The binder covered a patch on a Bacteroidota response regulator receiver domain-containing protein, where a helical face of proline, alanine and leucines meets a neighbouring loop. The middle of this patch is nonpolar, with charged side chains around the rim.

Target sequence: MKKVLLIEDDAPLCLLLEKILKNTCEIFIINDGMEAWSWLTDGNTPDLIISDLKLPNLDGIELLENLSNSGLFTNIPVIVLSGYEDGSKRRRCLELGAFTYLLKPFDPQSLVTEVDRALAFRKENLLVN

Starting minibinder, 63 residues: MDPERVHRRFFEHIGRYGLPPDALIDLAIEHAVRRLRAEGASDDEVARNVRILRRVGREWAAQ

Structure prediction before any mutation:
């Protein structure tokens, strides 16, 4: 079963995402950007990261910067969830290597579709290398 | 904040994600029960909040 790290501090949204994905993915939930970074650097390797931009202690853009600067995480797709409609944050996330950017509120089926796309992308990249 | 207002805010927030009404109400109940249990709420308090949640959720869905 594929492993997803969900980085989100909104408990109702965490529960929604857990219910949407529980039948296809094993979900690990962390509510703090710095705790998520520590989890990753402790040697835990998810197949996919889903991250909110607005997080305590280390925000999602800072997390993407850390991921992009490390060679250990270059094959892990990142889906960004955001309440910010302006294009500058979206562009910055994509420049930093985010797989995709979903504006909240997103359609649950759209999230499932992007998760499936991201997992397929990771499998293809692992086979090539 | 009174329980009805708390529950209404859940529907205002999560209801925007377009779940079918019954699924949304079930999610609201699971969220509220987890929160109330963590706060040490009695079985009676939980039951009262579930009743309020079902009513508020149906009102939300009818809008």
């Amino acid at each position: 079963m594929k492993k997803v790290l969900l980085i989100e501090d909104d408990a109702p949204l965490c529960l929604l995402l857990e219910k949407i994905l529980k039948n296809t993915c094993e979900i690990f939930i962390i509510n703090d950007g710095m705790e998520a970074w520590s989890w990753l650097t402790d040697g835990n390797t998810p197949d996919l990261i889903i991250s909110d931009l607005k997080l305590p202690n280390l925000d999602g853009i800072e997390l993407l910067e850390n991921l992009s600067n490390s060679g250990l995480f270059t094959n892990i797709p990142v889906i960004v969830l955001s309440g910010y409609e302006d294009g500058s944050k979206r562009r910055r996330c994509l420049e930093l290597g985010a797989f995709t950017y979903l504006l909240k509120p997103f359609d649950p089926q759209s999230l499932v579709t992007e998760v499936d796309r991201a997992l397929a992308f990771r499998k293809e990249n692992l086979l090539v290398n | 904040m009174d329980p009805e207002r708390v529950h209404r805010r859940f529907f205002e927030h999560i209801g925007r994600y377009g779940l079918p009404p019954d699924a949304l109400i079930d999610l609201a109940i699971e969220h509220a029960v987890r929160r109330l249990r963590a706060e040490g709420a009695s079985d009676d308090e939980v039951a009262r909040n579930v009743r309020i949640l079902r009513r508020v959720g149906r009102e939300w869905a009818a809008q």

All structures and outcomes here were computed, and none was checked by experiment.

At the start, the binder's first helix presented F10, H13, I14, R16 and Y17, a loop added L19, and the second helix supplied L27, E30, H31 and R34. Each candidate was made from the best design so far, called the reference, and compared with it. Target residues are always labelled as such, and all others are the binder's.

## Candidate 1: E12A + H31Y

The binder with E12A + H31Y was a stronger predicted hit than the starting design and became the reference. On the second helix, H31 had touched only target P12, whereas Y31 lay across target A11, P12 and L15. Position 12, on the first helix, had no lasting contact before or after. The larger ring plausibly covered more nonpolar surface, although neither edit was tested alone.

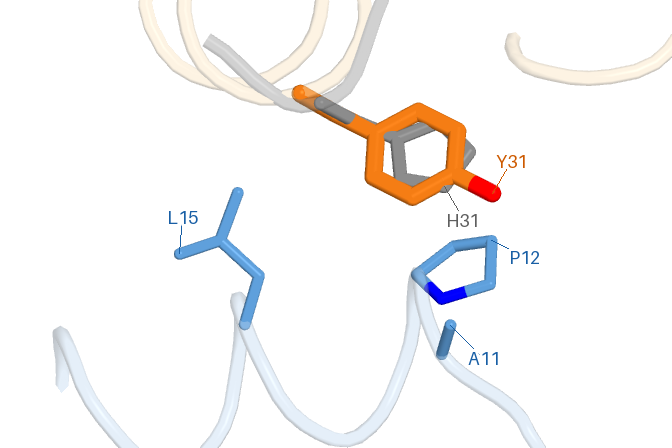
H31Y beside target A11, P12 and L15, with the old side chain in gray, the new one in orange and target residues in blue. Each close-up shows one of several predicted models, with close polar atoms joined by dashes; the text goes by what most predictions agree on, which may be fewer bonds.

## Candidate 2: Y17S + E30P

The modelled interaction of the Y17S + E30P variant lost much of its strength against the reference. Y17 had spanned target L13, L16, P105 and F106, while E30 had rested on target L15 and formed a salt bridge with target K19. The variant could not be placed reliably. Serine lacks the ring's reach and proline tends to disrupt helices, so either could have been responsible.

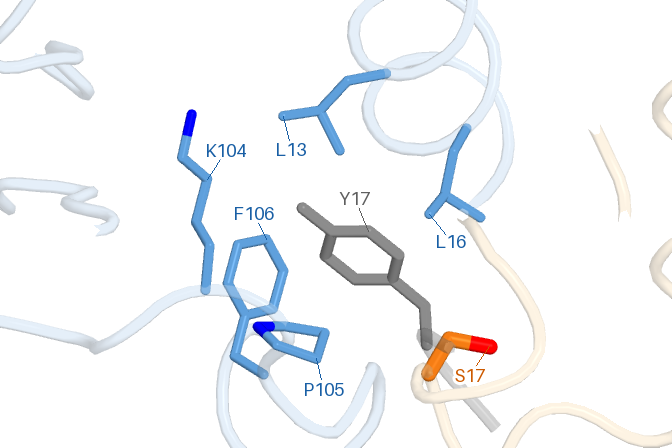
Y17S laid onto the earlier design's pose, with target L13, L16, K104, P105 and F106.

## Candidate 3: H13Q + R16G

The modelled complex suggested that H13Q + R16G greatly loosened binding versus the reference. H13 had hydrogen-bonded to target D10, but Q13 only grazed target D10 and P12. G16 kept little of the arginine's contact with target P105, and glycine may also have destabilized the first helix. A new contact between I14 and target L13 evidently did not compensate.

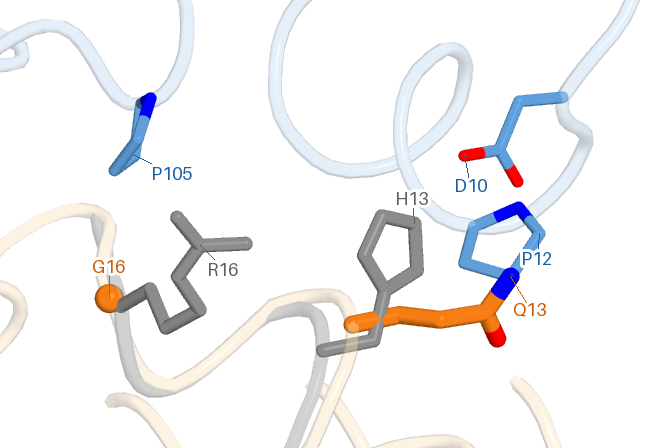
H13Q + R16G with target D10, P12 and P105.

## Candidate 4: R9E

For the R9E variant, predicted affinity stayed about level, and the reference was kept. Neither arginine nor glutamate at this first-helix position engaged the target consistently, which probably explains why a charge reversal mattered so little.

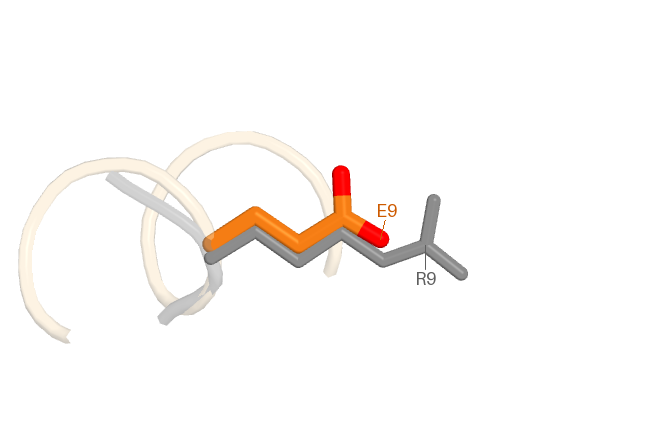
R9E, with no target residue close enough to draw.

## Candidate 5: H13R + L27T

With H13R + L27T, the binder was predicted to be a far weaker hit than the reference. No dependable binding arrangement emerged. Arginine might seem suited to the acidic target D10, but it may not reproduce histidine's hydrogen-bond geometry. Threonine, meanwhile, is shorter and more polar than the leucine that had sat against target L15 and L16.

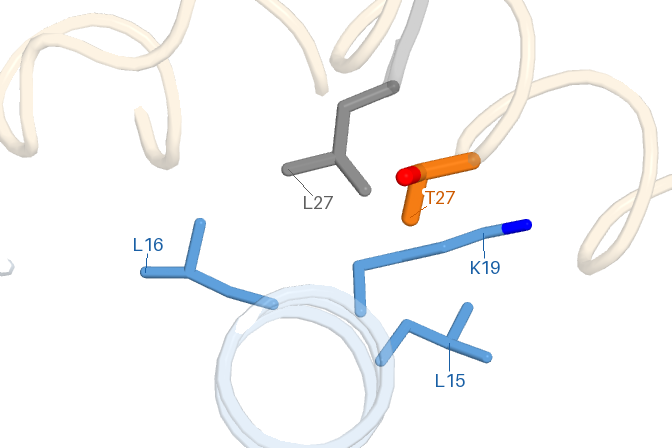
L27T with target L15, L16 and K19.

## Candidate 6: F10Y + I14A

The computed interaction of the F10Y + I14A variant was far weaker than the reference's. Both original side chains had leaned on target P12 from the first helix, and the variant's placement was uncertain. Alanine may have left a gap, or the tyrosine hydroxyl may have been unwelcome in a nonpolar spot.

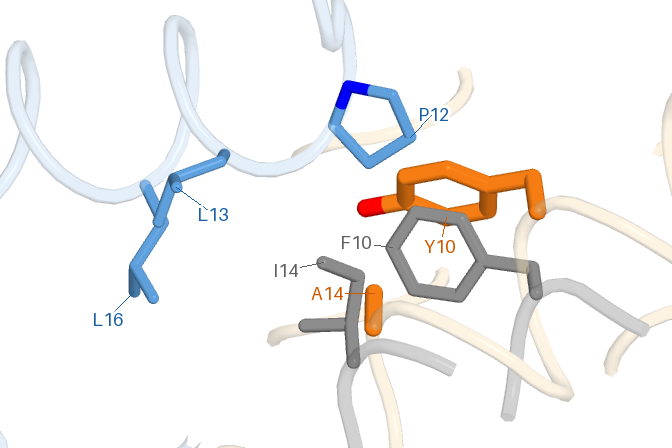
F10Y + I14A with target P12, L13 and L16.

## Candidate 7: F10R + L27F

Modelling suggested that F10R + L27F made binding much looser than in the reference. F10 had covered target P12, and L27 had met target L15 and L16, but their replacements could not be located with confidence. A charge facing nonpolar surface and a rigid ring in a leucine's space were both plausible causes.

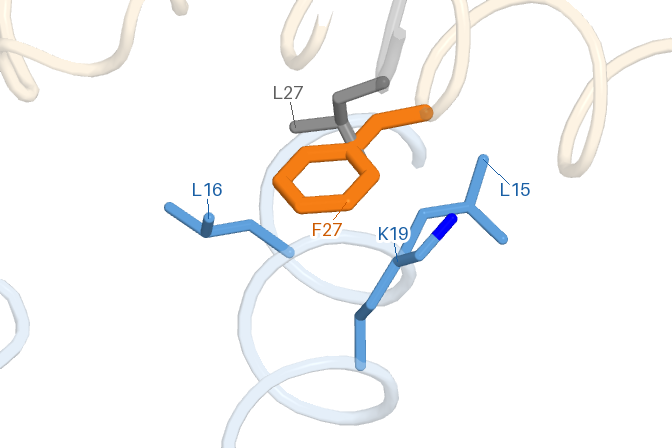
L27F with target L15, L16 and K19.

## Candidate 8: Y17W + E30Y

For Y17W + E30Y, expected affinity fell far below the reference's. The complex was too uncertain to assign new contacts. Tryptophan is aromatic but may have been too bulky for the place Y17 filled between the target's helix and loop. Tyrosine at position 30 also lacked the charge that had paired with target K19.

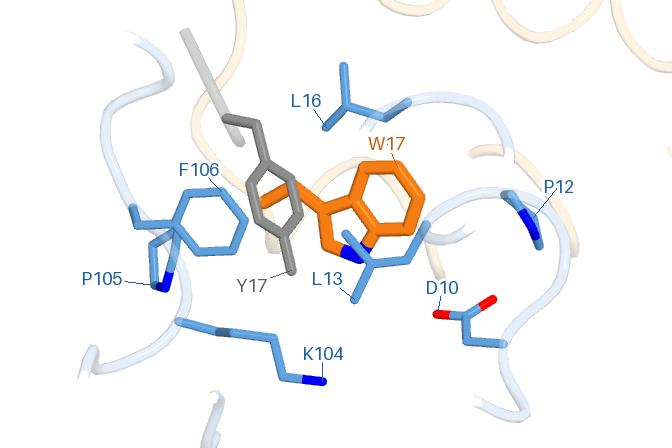
Y17W with target D10, P12, L13, L16, K104, P105 and F106.

## Candidate 9: H7F + R9E

The binder with H7F + R9E was a stronger predicted hit than the reference, and both edits were carried forward. Neither first-helix position held a steady target contact before or after. Nearby, however, F10 gained contact with target L15, H13 with target P12, and I14 with target L16.

Since R9E alone had been neutral, the gain pointed to H7F, by itself or together with E9. The phenylalanine may have adjusted how the helix sat, bringing its neighbours closer to the target.

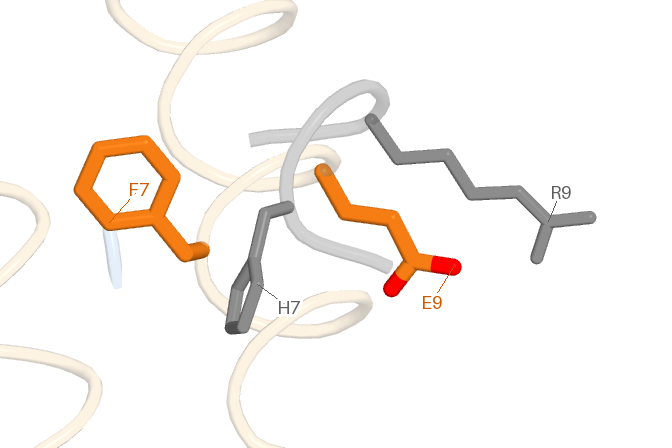
H7F + R9E, with no target residue near enough to show.

## Candidate 10: R16P + L27F

The interaction made by R16P + L27F lost a great deal of predicted strength against the new reference. P16 still met target P105, and F27 kept the leucine's contacts with target L15, L16 and K19. However, the contacts just gained by F10, H13 and I14 disappeared. Proline may have distorted the first helix, or the larger ring may have pushed the binder off its seat.

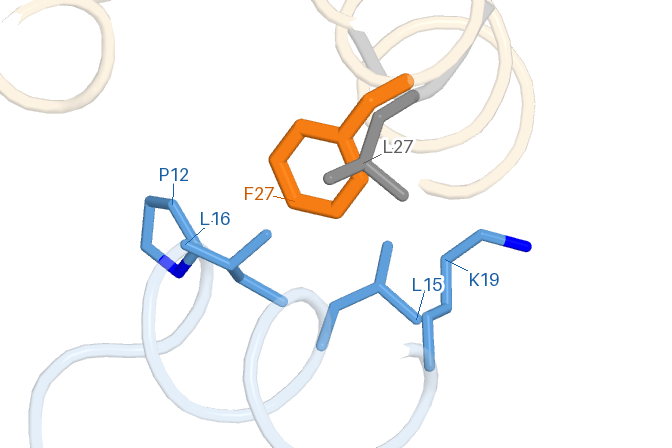
L27F with target P12, L15, L16 and K19.

## Candidate 11: F11L

The modelled complex suggested that F11L tightened binding, and this variant became the reference. Neither side chain at this first-helix position made persistent contact with the target, so the contacts did not explain the gain. Better packing within the binder was one possibility.

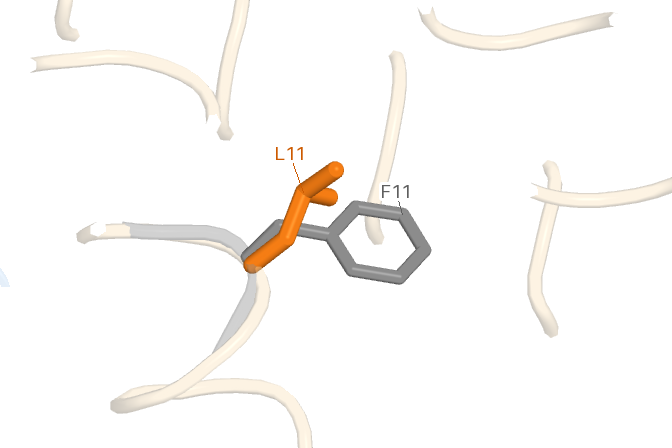
F11L, with no target residue within drawing range.

## Candidate 12: Y17S + R34S

For Y17S + R34S, computed affinity dropped steeply relative to the reference. The edits removed both the ring lying against target L13, L16, P105 and F106 and the second-helix charge paired with target E18. No trustworthy pose remained. Both candidates containing Y17S fared badly, which suggested that the ring mattered, though each also gave up a salt bridge.

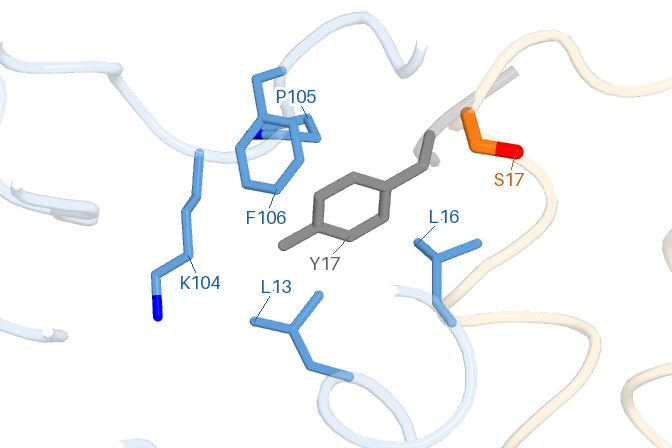
Y17S superimposed on the earlier design's pose, with target L13, L16, K104, P105 and F106.

## Candidate 13: R16M

The binder with R16M was predicted to be a comparable hit, so the reference stayed unchanged. Methionine rested on target P105 as arginine had. This suggested that the contact relied on the nonpolar length of the side chain more than its charge. Unlike the glycine and proline tried earlier, methionine also suits a helix.

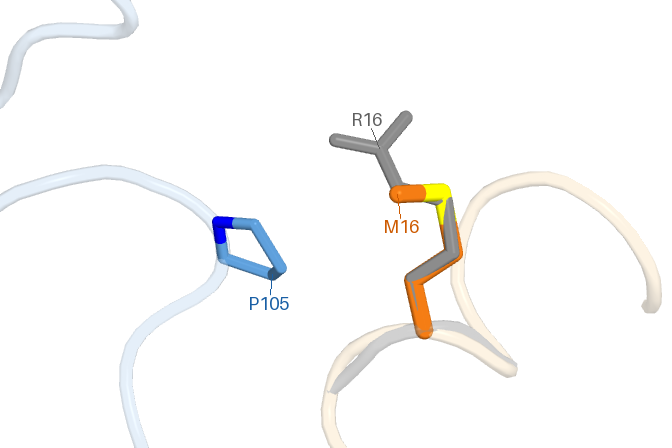
R16M with target P105.

## Candidate 14: Y17H + R34H

The modelled interaction of Y17H + R34H weakened sharply against the reference. H17 kept contact with target L16, P105 and F106 and made a hydrogen bond to the backbone of target F106, but it no longer reached target L13. H34 lost the salt bridge to target E18 and found no stable partner. The new hydrogen bond apparently could not offset what was lost.

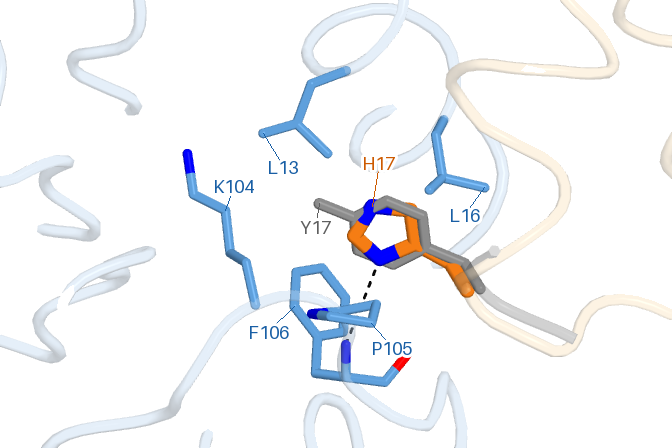
Y17H with target L13, L16, K104, P105 and F106.

## Candidate 15: L27F + E30D

Modelling indicated that L27F + E30D greatly loosened binding versus the reference. L27 and E30 had both engaged target L15 and K19, with L27 also touching target L16, but the variant had no reliable placement. Aspartate kept the charge yet may have been too short to reach target K19, while phenylalanine may have crowded the same area.

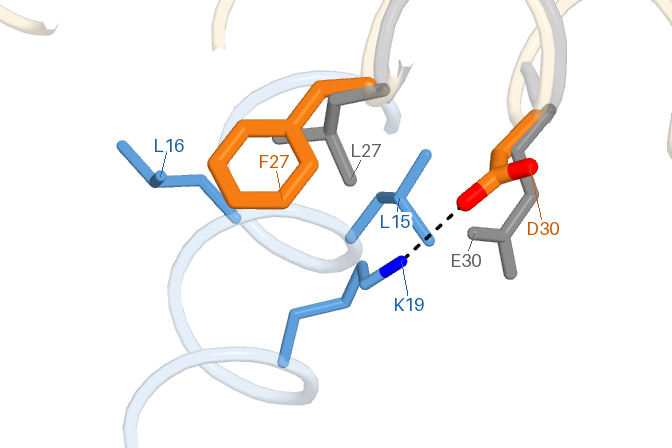
L27F + E30D with target L15, L16 and K19.

## Candidate 16: F10Y + L27F

For F10Y + L27F, predicted affinity fell far below the reference's. F10 had lain against target P12 and L15, and L27 against target L15, L16 and K19. The new contacts could not be established. Added polarity or bulk may have spoiled the fit around target L15, but neither edit was ever tried alone.

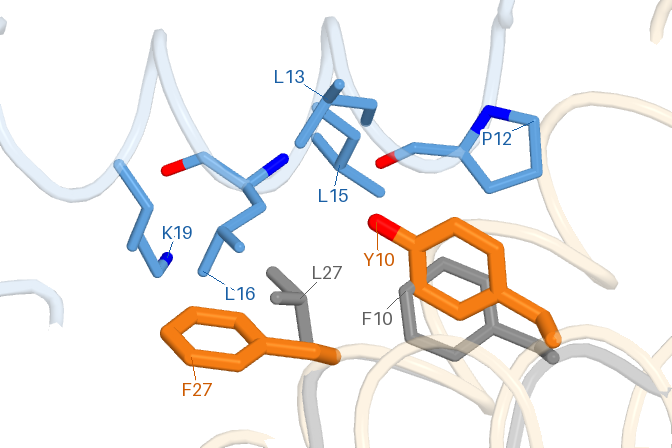
F10Y + L27F laid onto the earlier design's pose, with target P12, L13, L15, L16 and K19.

## The final design and what the target wants

The best design was candidate 11, carrying H7F + R9E + F11L + E12A + H31Y. It was predicted to bind far better than the start, with a confidently modelled interface.

Final sequence: MDPERVFREFLAHIGRYGLPPDALIDLAIEYAVRRLRAEGASDDEVARNVRILRRVGREWAAQ

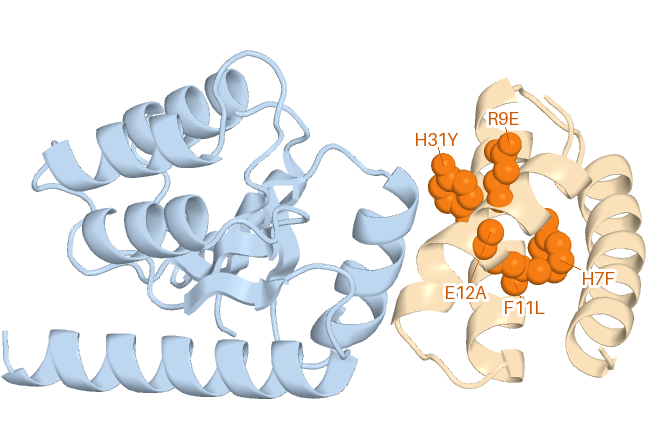
The whole final complex, with the target in pale blue, the binder in pale orange and side chains that differ from the start as orange spheres.

The predictions favored close nonpolar cover of target P12, L15 and L16, shared among aromatic F10 and Y31 and aliphatic I14, L19 and L27. Y17 linked the target's helix to its loop at P105 and F106. At the rim, the favored design had H13 hydrogen-bonded to target D10, acidic E30 paired with target K19, and basic R34 paired with target E18. Position 16 accepted a long side chain, charged or neutral, against target P105.

The predictions argued against putting proline or glycine in the contacting helices, resizing Y17 or L27, trimming I14, making position 10 more polar, or disturbing the rim's polar pairs, although all of that evidence came from paired edits. They favored keeping those contacts intact and tuning nonpolar residues just off the interface, as with F7 and L11.